A nanobody against Virulence activator alpha

The target was Virulence activator alpha from Micromonospora pisi, possibly a single domain of the protein, and the binder was a nanobody.

Target sequence: MNSADPQRMAAVYRSLAEQAAATLTAFEEELDWMRAEGYDDTTHPKFGNYAVLRFGVESQRVMREWTSWLASRL

Starting nanobody: QVQLVESGGGLVQAGGSLRLSCAASGSNSKIYSMGWYRQAPGKQREVVATSMTSFLLRYADSVKGRFTISRDNDKNTVDLQMNNLKPEDTADYYCRALLRVAFLLYLLYWGQGTQVTVSS

Co-folded model of the target and the binder:
């Protein structure tokens, strides 16, 4: 039997896109702060924290884009 | 479901102090970040102080030296000690928490807000 109503699934993916967008905004604000503090310099003791957050930014950008695309097709 | 409950707001004279507290209830998830934001009437919401990954502390320039954020990861609480308050600190103060609920999956929660009014 069809276990997924397309409209219900689209609503789920829209919700995930909204969560990713909110997370992305939070991560980008923190990344901007890290750049202002110089963490993006490879010699900075906190460079590793910057690198990890940068991965977080890219991952949430992909998450938002993919879930938005899927929601629009359902 | 996670809820953030703020407390400690109120009316205080300029130069006074307040301590805000926020508790995240209903979650076993790792708290990635907790912090305080504020919004004065007619202004955009702004960061006041955040504790990211429990050891990276960020303060808005306008509050450095006056406000101190502290976090208890065991109790999932974040406090904001506000000293030497000024009328321009008057705002609604909101707790925000960002929880890591799975690999690459985060949920962001806001509290309902607590009003701080600083009179001259």
């Amino acid at each position: 039997m069809n276990s997924a109503d397309p409209q219900r699934m689209a609503a789920v993916y829209r919700s995930l896109a909204e969560q990713a967008a909110a997370t992305l905004t939070a991560f980008e604000e923190e990344l901007d702060w890290m750049r202002a503090e110089g963490y993006d310099d490879t010699t900075h003791p906190k460079f590793g924290n910057y690198a990890v957050l940068r991965f977080g930014v890219e991952s949430q950008r992909v998450m938002r884009e993919w879930t938005s695309w899927l929601a629009s097709r359902l | 479901q996670v809820q953030l409950v703020e407390s400690g707001g109120g009316l205080v004279q300029a130069g006074g102090s307040l301590r805000l507290s926020c508790a995240a209830s209903g979650s076993n998830s790792k708290i990635y970040s907790m912090g305080w934001y504020r919004q004065a009437p007619g202004k955009q919401r702004e960061v006041v102080a955040t504790s990211m990954t429990s050891f990276l502390l960020r303060y808005a320039d306008s509050v450095k030296g006056r406000f101190t954020i502290s976090r208890d990861n065991d109790k999932n609480t974040v406090d904001l000690q506000m000293n030497n308050l000024k009328p321009e600190d008057t705002a609604d103060y909101y707790c925000r928490a960002l929880l890591r609920v799975a690999f690459l999956l985060y949920l962001l929660y806001w509290g309902q807000g607590t009003q701080v009014t600083v009179s001259s």

The site was mostly helical. One stretch of the target ran from Leu16 to Met34, presenting the aromatic Phe27 and Trp33 alongside the acidic Glu29 and Glu30. Another ran from Asn49 to Met63, and loop residues Tyr39 and Lys46 completed the surface. At the start, the nanobody's CDR2 lay against the Glu30 to Asn49 region, CDR1 touched Phe27, and CDR3 reached across both stretches. Numbering is sequential along each chain and follows no antibody scheme.

Nothing was measured in the lab: all structures and outcomes came from computational prediction. Every replacement was in the nanobody, and each candidate was built on the current lead and compared with it.

Candidate 1. I'd call L57Y, R58G and Y106W together a heavy loser for predicted binding. In the starting design, CDR2's Arg58 formed a salt bridge with the target's Glu30 and lay against Trp33, which Leu57 only grazed. CDR3's Tyr106 rested on the target's Thr23, Phe27 and Gln60. The candidate had no reliable pose, so I could only infer that deleting the arginine side chain or enlarging the ring was costly.

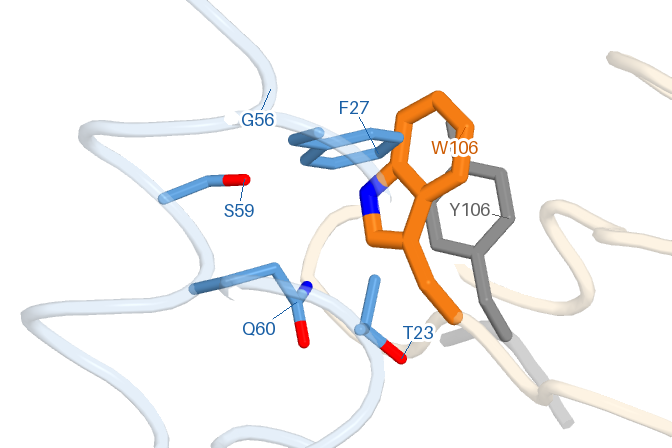
Y106W near the target's Thr23, Phe27 and Gln60, with the old side chain in gray, the new one in orange and target residues in blue. Each close-up shows one of several predicted models, with close polar atoms joined by dashes; some don't hold up in repeat predictions, and the text doesn't count them.

Candidate 2. The predicted effect of S33D and L56I on binding was neutral, and the current lead stayed. In CDR1, Ser33 had no steady contact, and aspartate put a negative charge near the target's Glu30. In CDR2, Ile56 kept leucine's contacts with the target's Tyr39, Lys46 and Asn49 and added Trp33. The nanobody's Arg96 took over the Glu30 salt bridge from Arg58. Extra packing may have offset the repulsion, or both may have mattered little.

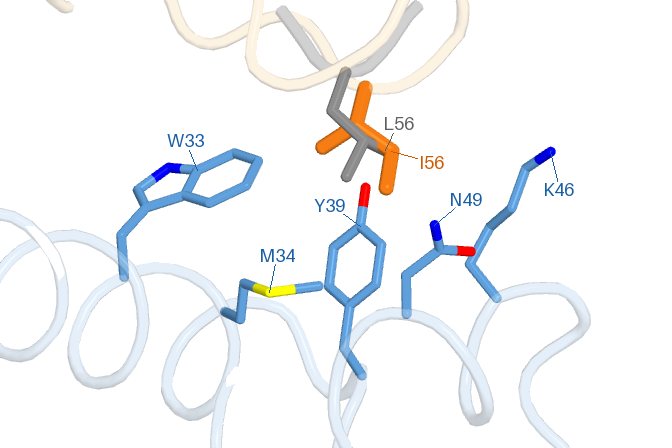
L56I among the target's Trp33, Tyr39, Lys46 and Asn49.

Candidate 3. R58Y with L105F was expected to weaken the complex. Tyr58 still lay on the target's Trp33 but could not form the salt bridge to Glu30. In CDR3, position 105 went from brushing the target's Leu16 to packing against Met63. Other contacts appeared, including a hydrogen bond from the nanobody's Tyr37 to the target's Glu29 and a salt bridge from its Lys64 to the target's Glu37. I suspected that these could not make up for the arginine.

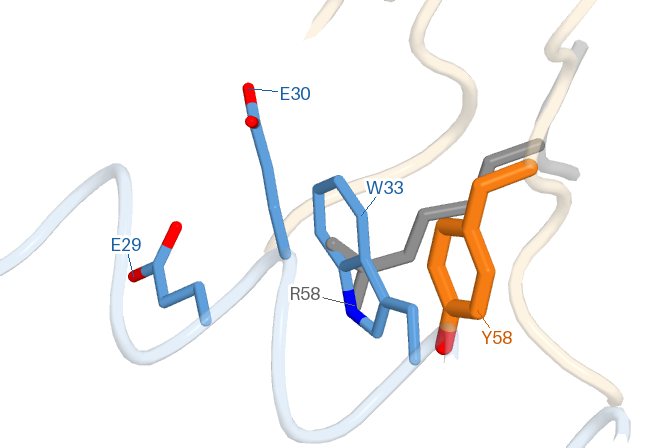
R58Y beside the target's Glu29, Glu30 and Trp33.

Candidate 4. I'd call L56I with L104G a loser for predicted binding. Ile56 and the Glu30 salt bridge behaved as in candidate 2. In CDR3, Gly104 kept the backbone hydrogen bond to the target's Gln60 but lost leucine's packing against the target's Phe55 and Ser59. Since L56I had appeared in a neutral candidate, the missing leucine side chain was the likelier cause.

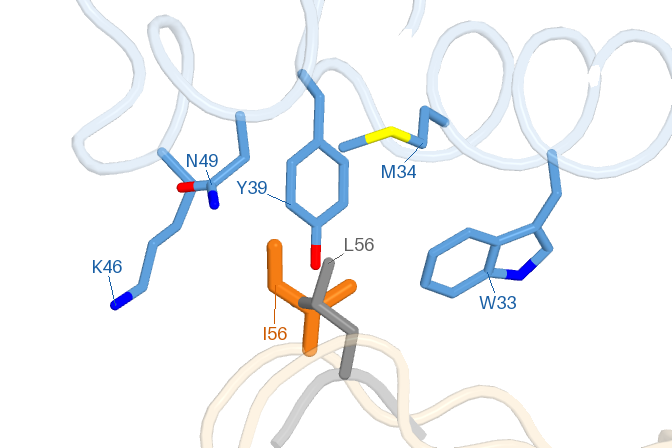
L56I with the target's Trp33, Met34, Tyr39, Lys46 and Asn49.

Candidate 5. The predicted effect of R58S and R96L on binding was a large reduction. Arg58 had engaged the target's Glu30 and Trp33, while Arg96 in CDR3 had lightly touched Ala26 and Glu29. No convincing pose emerged. Both arginines had paired with Glu30 in one model or another, so removing both plausibly left the acidic patch without a partner.

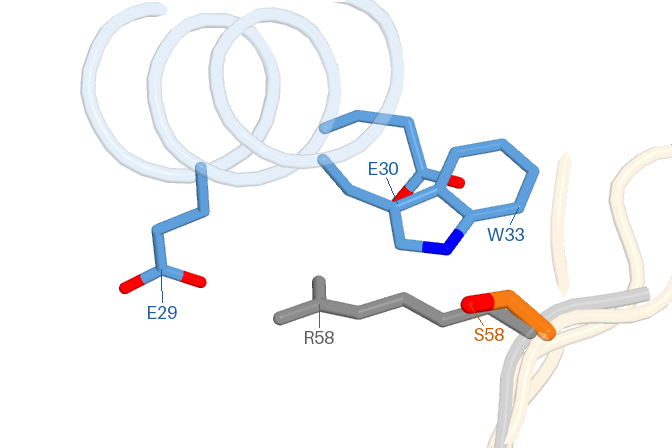
R58S laid onto the earlier design's pose, near the target's Glu29, Glu30 and Trp33.

Candidate 6. M52L with R58S was expected to weaken the complex severely, and it could not be placed with confidence. Met52 in CDR2 had packed against the target's Glu30 and Met34. Leucine preserves its hydrophobic character, whereas serine has neither the charge nor the reach of arginine. That made R58S the stronger suspect, even with Arg96 present.

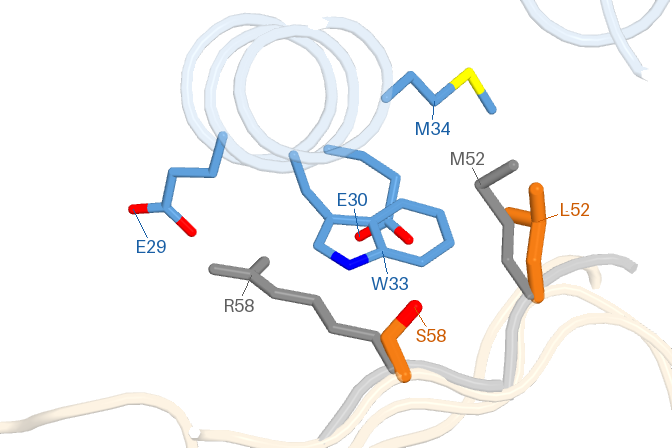
R58S and M52L laid onto the earlier design's pose, by the target's Glu30, Trp33 and Met34.

Candidate 7. I'd call L105V with Y106D a heavy loser for predicted binding, and again the pose was unreliable. Leu105 had only skimmed the target's Leu16, so shortening it seemed the smaller change. Aspartate at 106 exchanged a broad ring for a small charged group, probably a poor match for the target's Thr23 and Phe27.

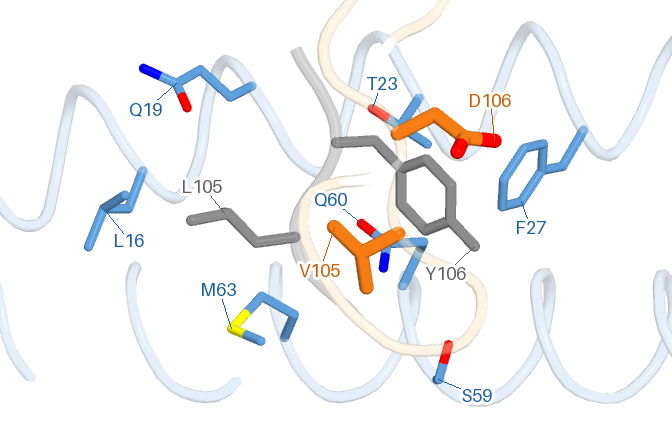
Y106D and L105V laid onto the earlier design's pose, near the target's Leu16, Thr23, Phe27 and Gln60.

Candidate 8. The predicted effect of Y32H, T50V and L98I on binding was an improvement, and this became the current lead. In CDR1, His32 kept tyrosine's packing on the target's Phe27 and added a hydrogen bond to Glu30, as did the neighbouring Ser33. Val50 in CDR2 lost threonine's faint touch on Glu30, and Ile98 in CDR3 kept the target's Phe27 but left Thr23. Arg96 displaced Arg58 as the salt-bridge partner of Glu30. Better polar pairing around that carboxylate may have helped, but no single replacement could take the credit.

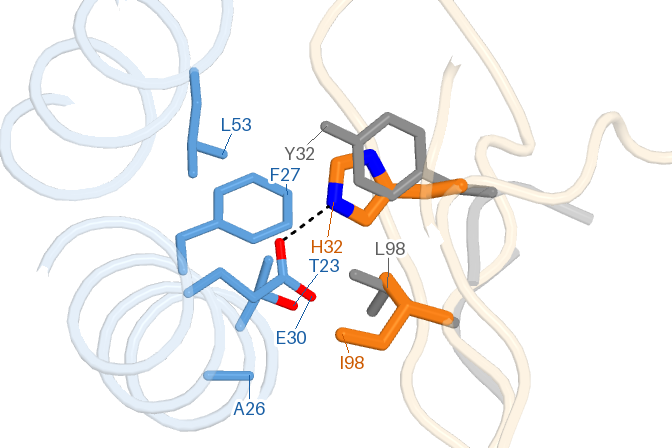
L98I and Y32H by the target's Thr23, Phe27 and Glu30.

Candidate 9. H32E, L56T and L108R together were expected to weaken the complex greatly, leaving no trustworthy pose. Glutamate put an acid where His32 had touched the target's Phe27 and hydrogen-bonded to Glu30. Threonine offered less hydrophobic surface than Leu56 to the target's Tyr39, Lys46 and Asn49. Arginine added charge where CDR3's Leu108 had grazed the target's Ala22 and Ala26. Any of these could have contributed.

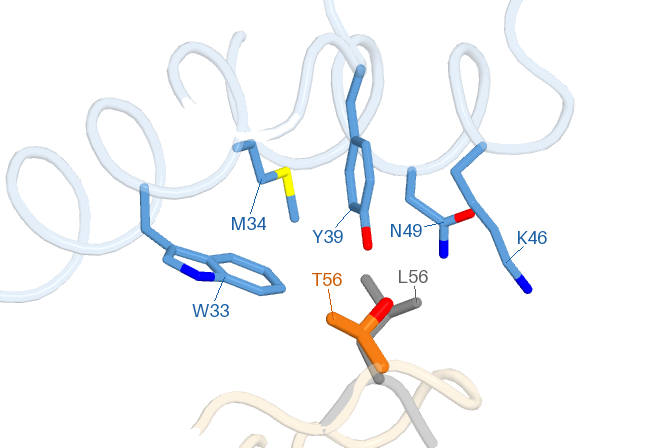
L56T laid onto the earlier design's pose, among the target's Trp33, Tyr39, Lys46 and Asn49.

Candidate 10. I'd call S33L, L56F and L57F neutral for predicted binding, so they were not kept. Leu33 traded serine's hydrogen bond to the target's Glu30 for packing on Phe27. Phe56 retained leucine's contacts and added the target's Trp33 and Met34, while Phe57, like leucine, hardly reached Trp33. Glu30 also lost its hydrogen bond with the nanobody's His32, and its salt bridge passed back to Arg58. Added packing seemed to balance the lost polar contacts.

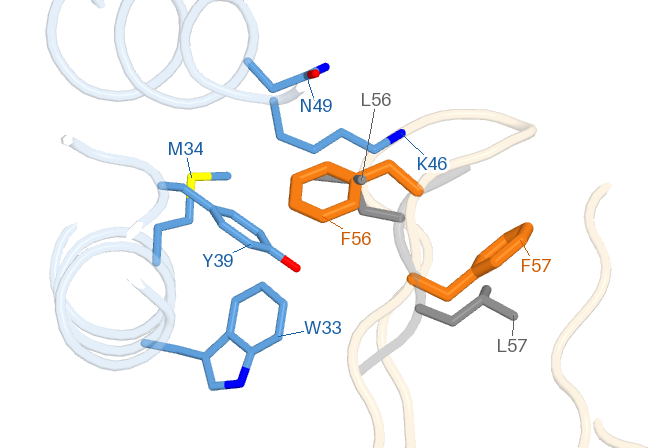
L56F and L57F near the target's Trp33, Met34 and Tyr39.

Candidate 11. The predicted effect of T53E and R58L on binding was a large reduction. In CDR2, Thr53 had just reached the target's Asn49, and Glu53 found no steady partner. Leu58 packed against the target's Trp33 as arginine had, and Val50 joined it. Arg58 had no salt bridge in the current lead, so the contacts did not explain the loss. A more negative CDR2 facing an acidic patch was one possible reason.

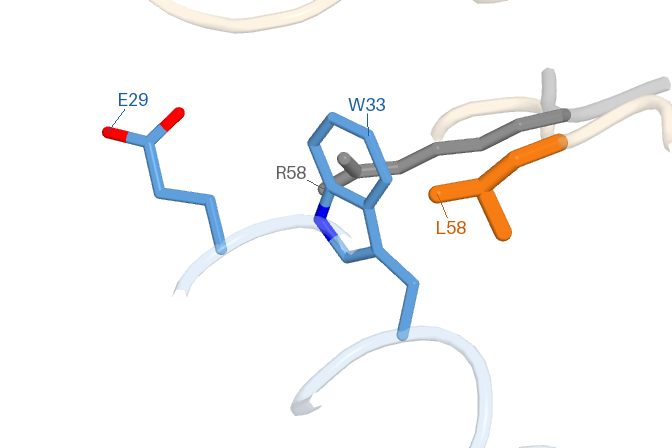
R58L beside the target's Glu29 and Trp33.

Candidate 12. L104W, Y106Q and L107R, all in CDR3, were expected to weaken the complex. Trp104 lost leucine's backbone hydrogen bond to the target's Gln60 and sat only loosely by the target's Phe55 and Ser59. Gln106 kept the target's Phe27 and a backbone hydrogen bond to Thr23, and gained a hydrogen bond to Gln60, but no longer packed on Thr23. Arg107 hydrogen-bonded to the target's Gln19, where leucine had packed. The new polar contacts apparently did not repay the loss of fit.

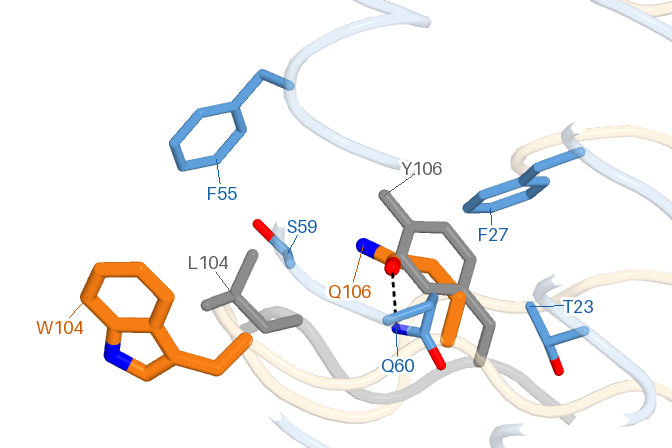
Y106Q and L104W by the target's Thr23, Phe27, Phe55 and Gln60.

Candidate 13. I'd call T53P with L105I a winner for predicted binding, and it became the current lead. Pro53 still only grazed the target's Asn49, and Ile105 added a light touch on Met63 to the one on Leu16. Elsewhere, the nanobody's Arg58 formed a salt bridge with the target's Glu29 and Tyr106 regained its packing on Gln60, while His32 and Ser33 lost their hydrogen bonds to Glu30. Proline and isoleucine both restrict the backbone, so the gain may have come indirectly, through loop shape.

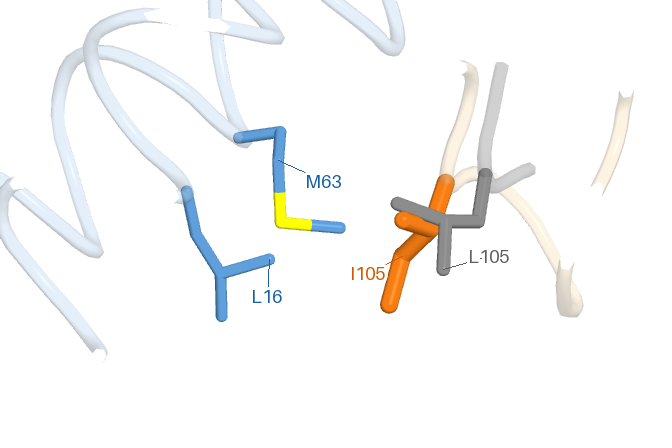
L105I near the target's Leu16 and Met63.

Candidate 14. The predicted effect of H32Y and M52L on binding was an improvement, and both were carried forward. The restored Tyr32 packed on the target's Phe27 as histidine had, and Leu52 kept methionine's contacts with the target's Glu30 and Trp33. These unchanged contacts did not explain the gain, though a broader ring or a less flexible side chain might have fitted better. The result also supported blaming R58S in candidate 6.

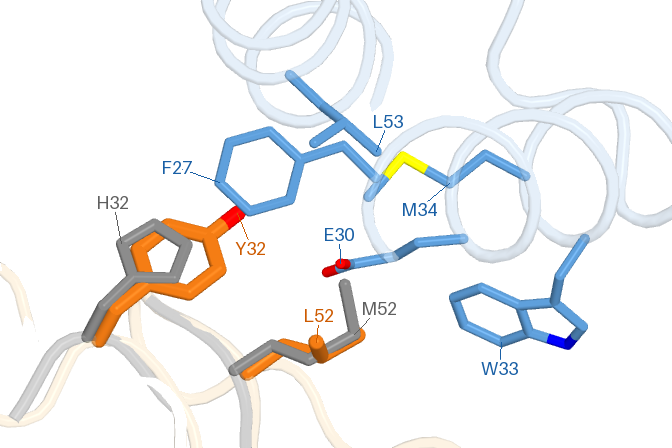
M52L and H32Y by the target's Phe27, Glu30 and Trp33.

Candidate 15. R96N, Y106W and L108Y together were expected to weaken the complex sharply, and no dependable pose was found. Arg96 and Leu108 had been marginal contacts near the target's Ala26, whereas Tyr106 had packed on Thr23, Phe27 and Gln60. Y106W had also appeared in candidate 1, suggesting that tryptophan fitted badly here, although the lost charge at 96 or added bulk at 108 could have contributed.

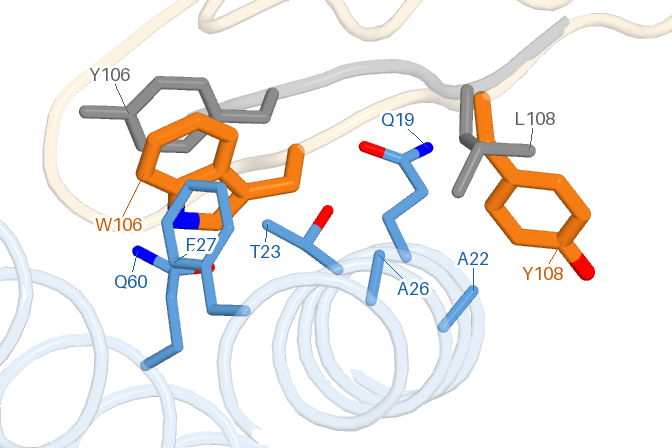
Y106W and L108Y laid onto the earlier design's pose, near the target's Ala22, Thr23, Ala26 and Phe27.

Candidate 16. I'd call L57S with L104Y a loser for predicted binding. Ser57, like leucine, only brushed the target's Trp33. Tyr104 preserved leucine's packing on the target's Phe55, Ser59 and Met63 and its backbone hydrogen bond to Gln60, and the nanobody's Leu108 settled against Ala22. The contacts offered no explanation for the decline.

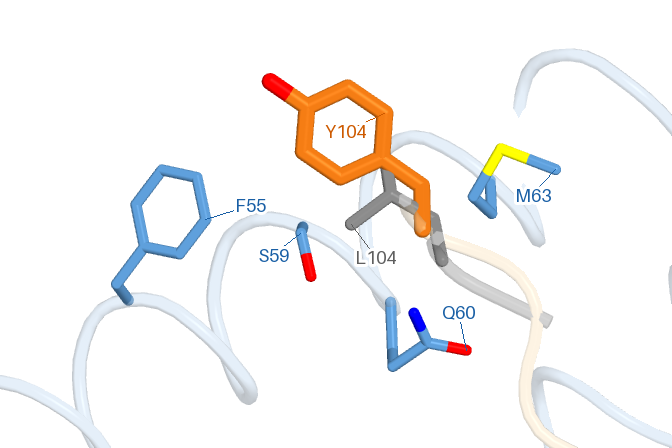
L104Y among the target's Phe55, Ser59, Gln60 and Met63.

The best design was candidate 14, which differed from the start by T50V, M52L, T53P, L98I and L105I. Its interface was modelled with confidence, and its predicted binding was far better than the start's.

Final nanobody: QVQLVESGGGLVQAGGSLRLSCAASGSNSKIYSMGWYRQAPGKQREVVAVSLPSFLLRYADSVKGRFTISRDNDKNTVDLQMNNLKPEDTADYYCRAILRVAFLIYLLYWGQGTQVTVSS

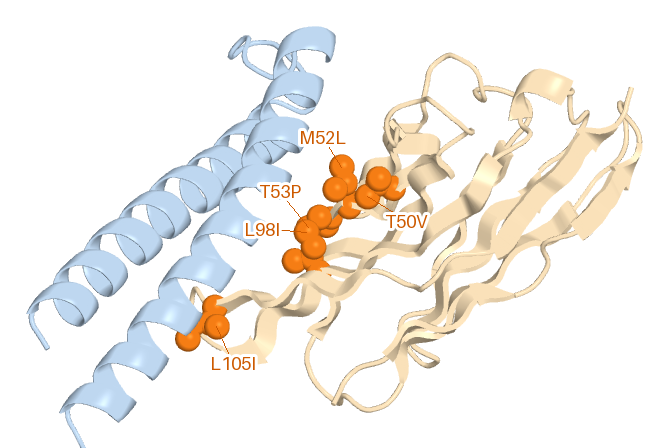
The whole final complex, with the target in pale blue, the nanobody in pale orange and side chains that differ from the start as orange spheres.

For this target, the predictions favored hydrophobic packing with a positive charge at the acidic patch. In CDR2, that meant Arg58 lying on the target's Trp33 within reach of Glu29 or Glu30, and Leu52 against Glu30 and Trp33. It also meant a sizeable hydrophobic side chain at 56 facing the target's Trp33, Tyr39, Lys46 and Asn49, where leucine was kept and isoleucine and phenylalanine seemed tolerated. In CDR1, they favored a ring at 32 against the target's Phe27. In CDR3, they favored Leu104 on the target's Phe55, Ser59 and Met63 with its backbone bonded to Gln60, Tyr106 across Thr23, Phe27 and Gln60, and Leu107 on Gln19.

The predictions argued against replacing Arg58, shrinking or enlarging Leu104, or exchanging Tyr106 for tryptophan or a smaller polar residue. New acidic side chains never featured in a gain either. Because replacements always came in groups, these remained inferences from recurring patterns. The predicted gains came from mostly modest changes around those three anchors, with the anchors themselves left intact.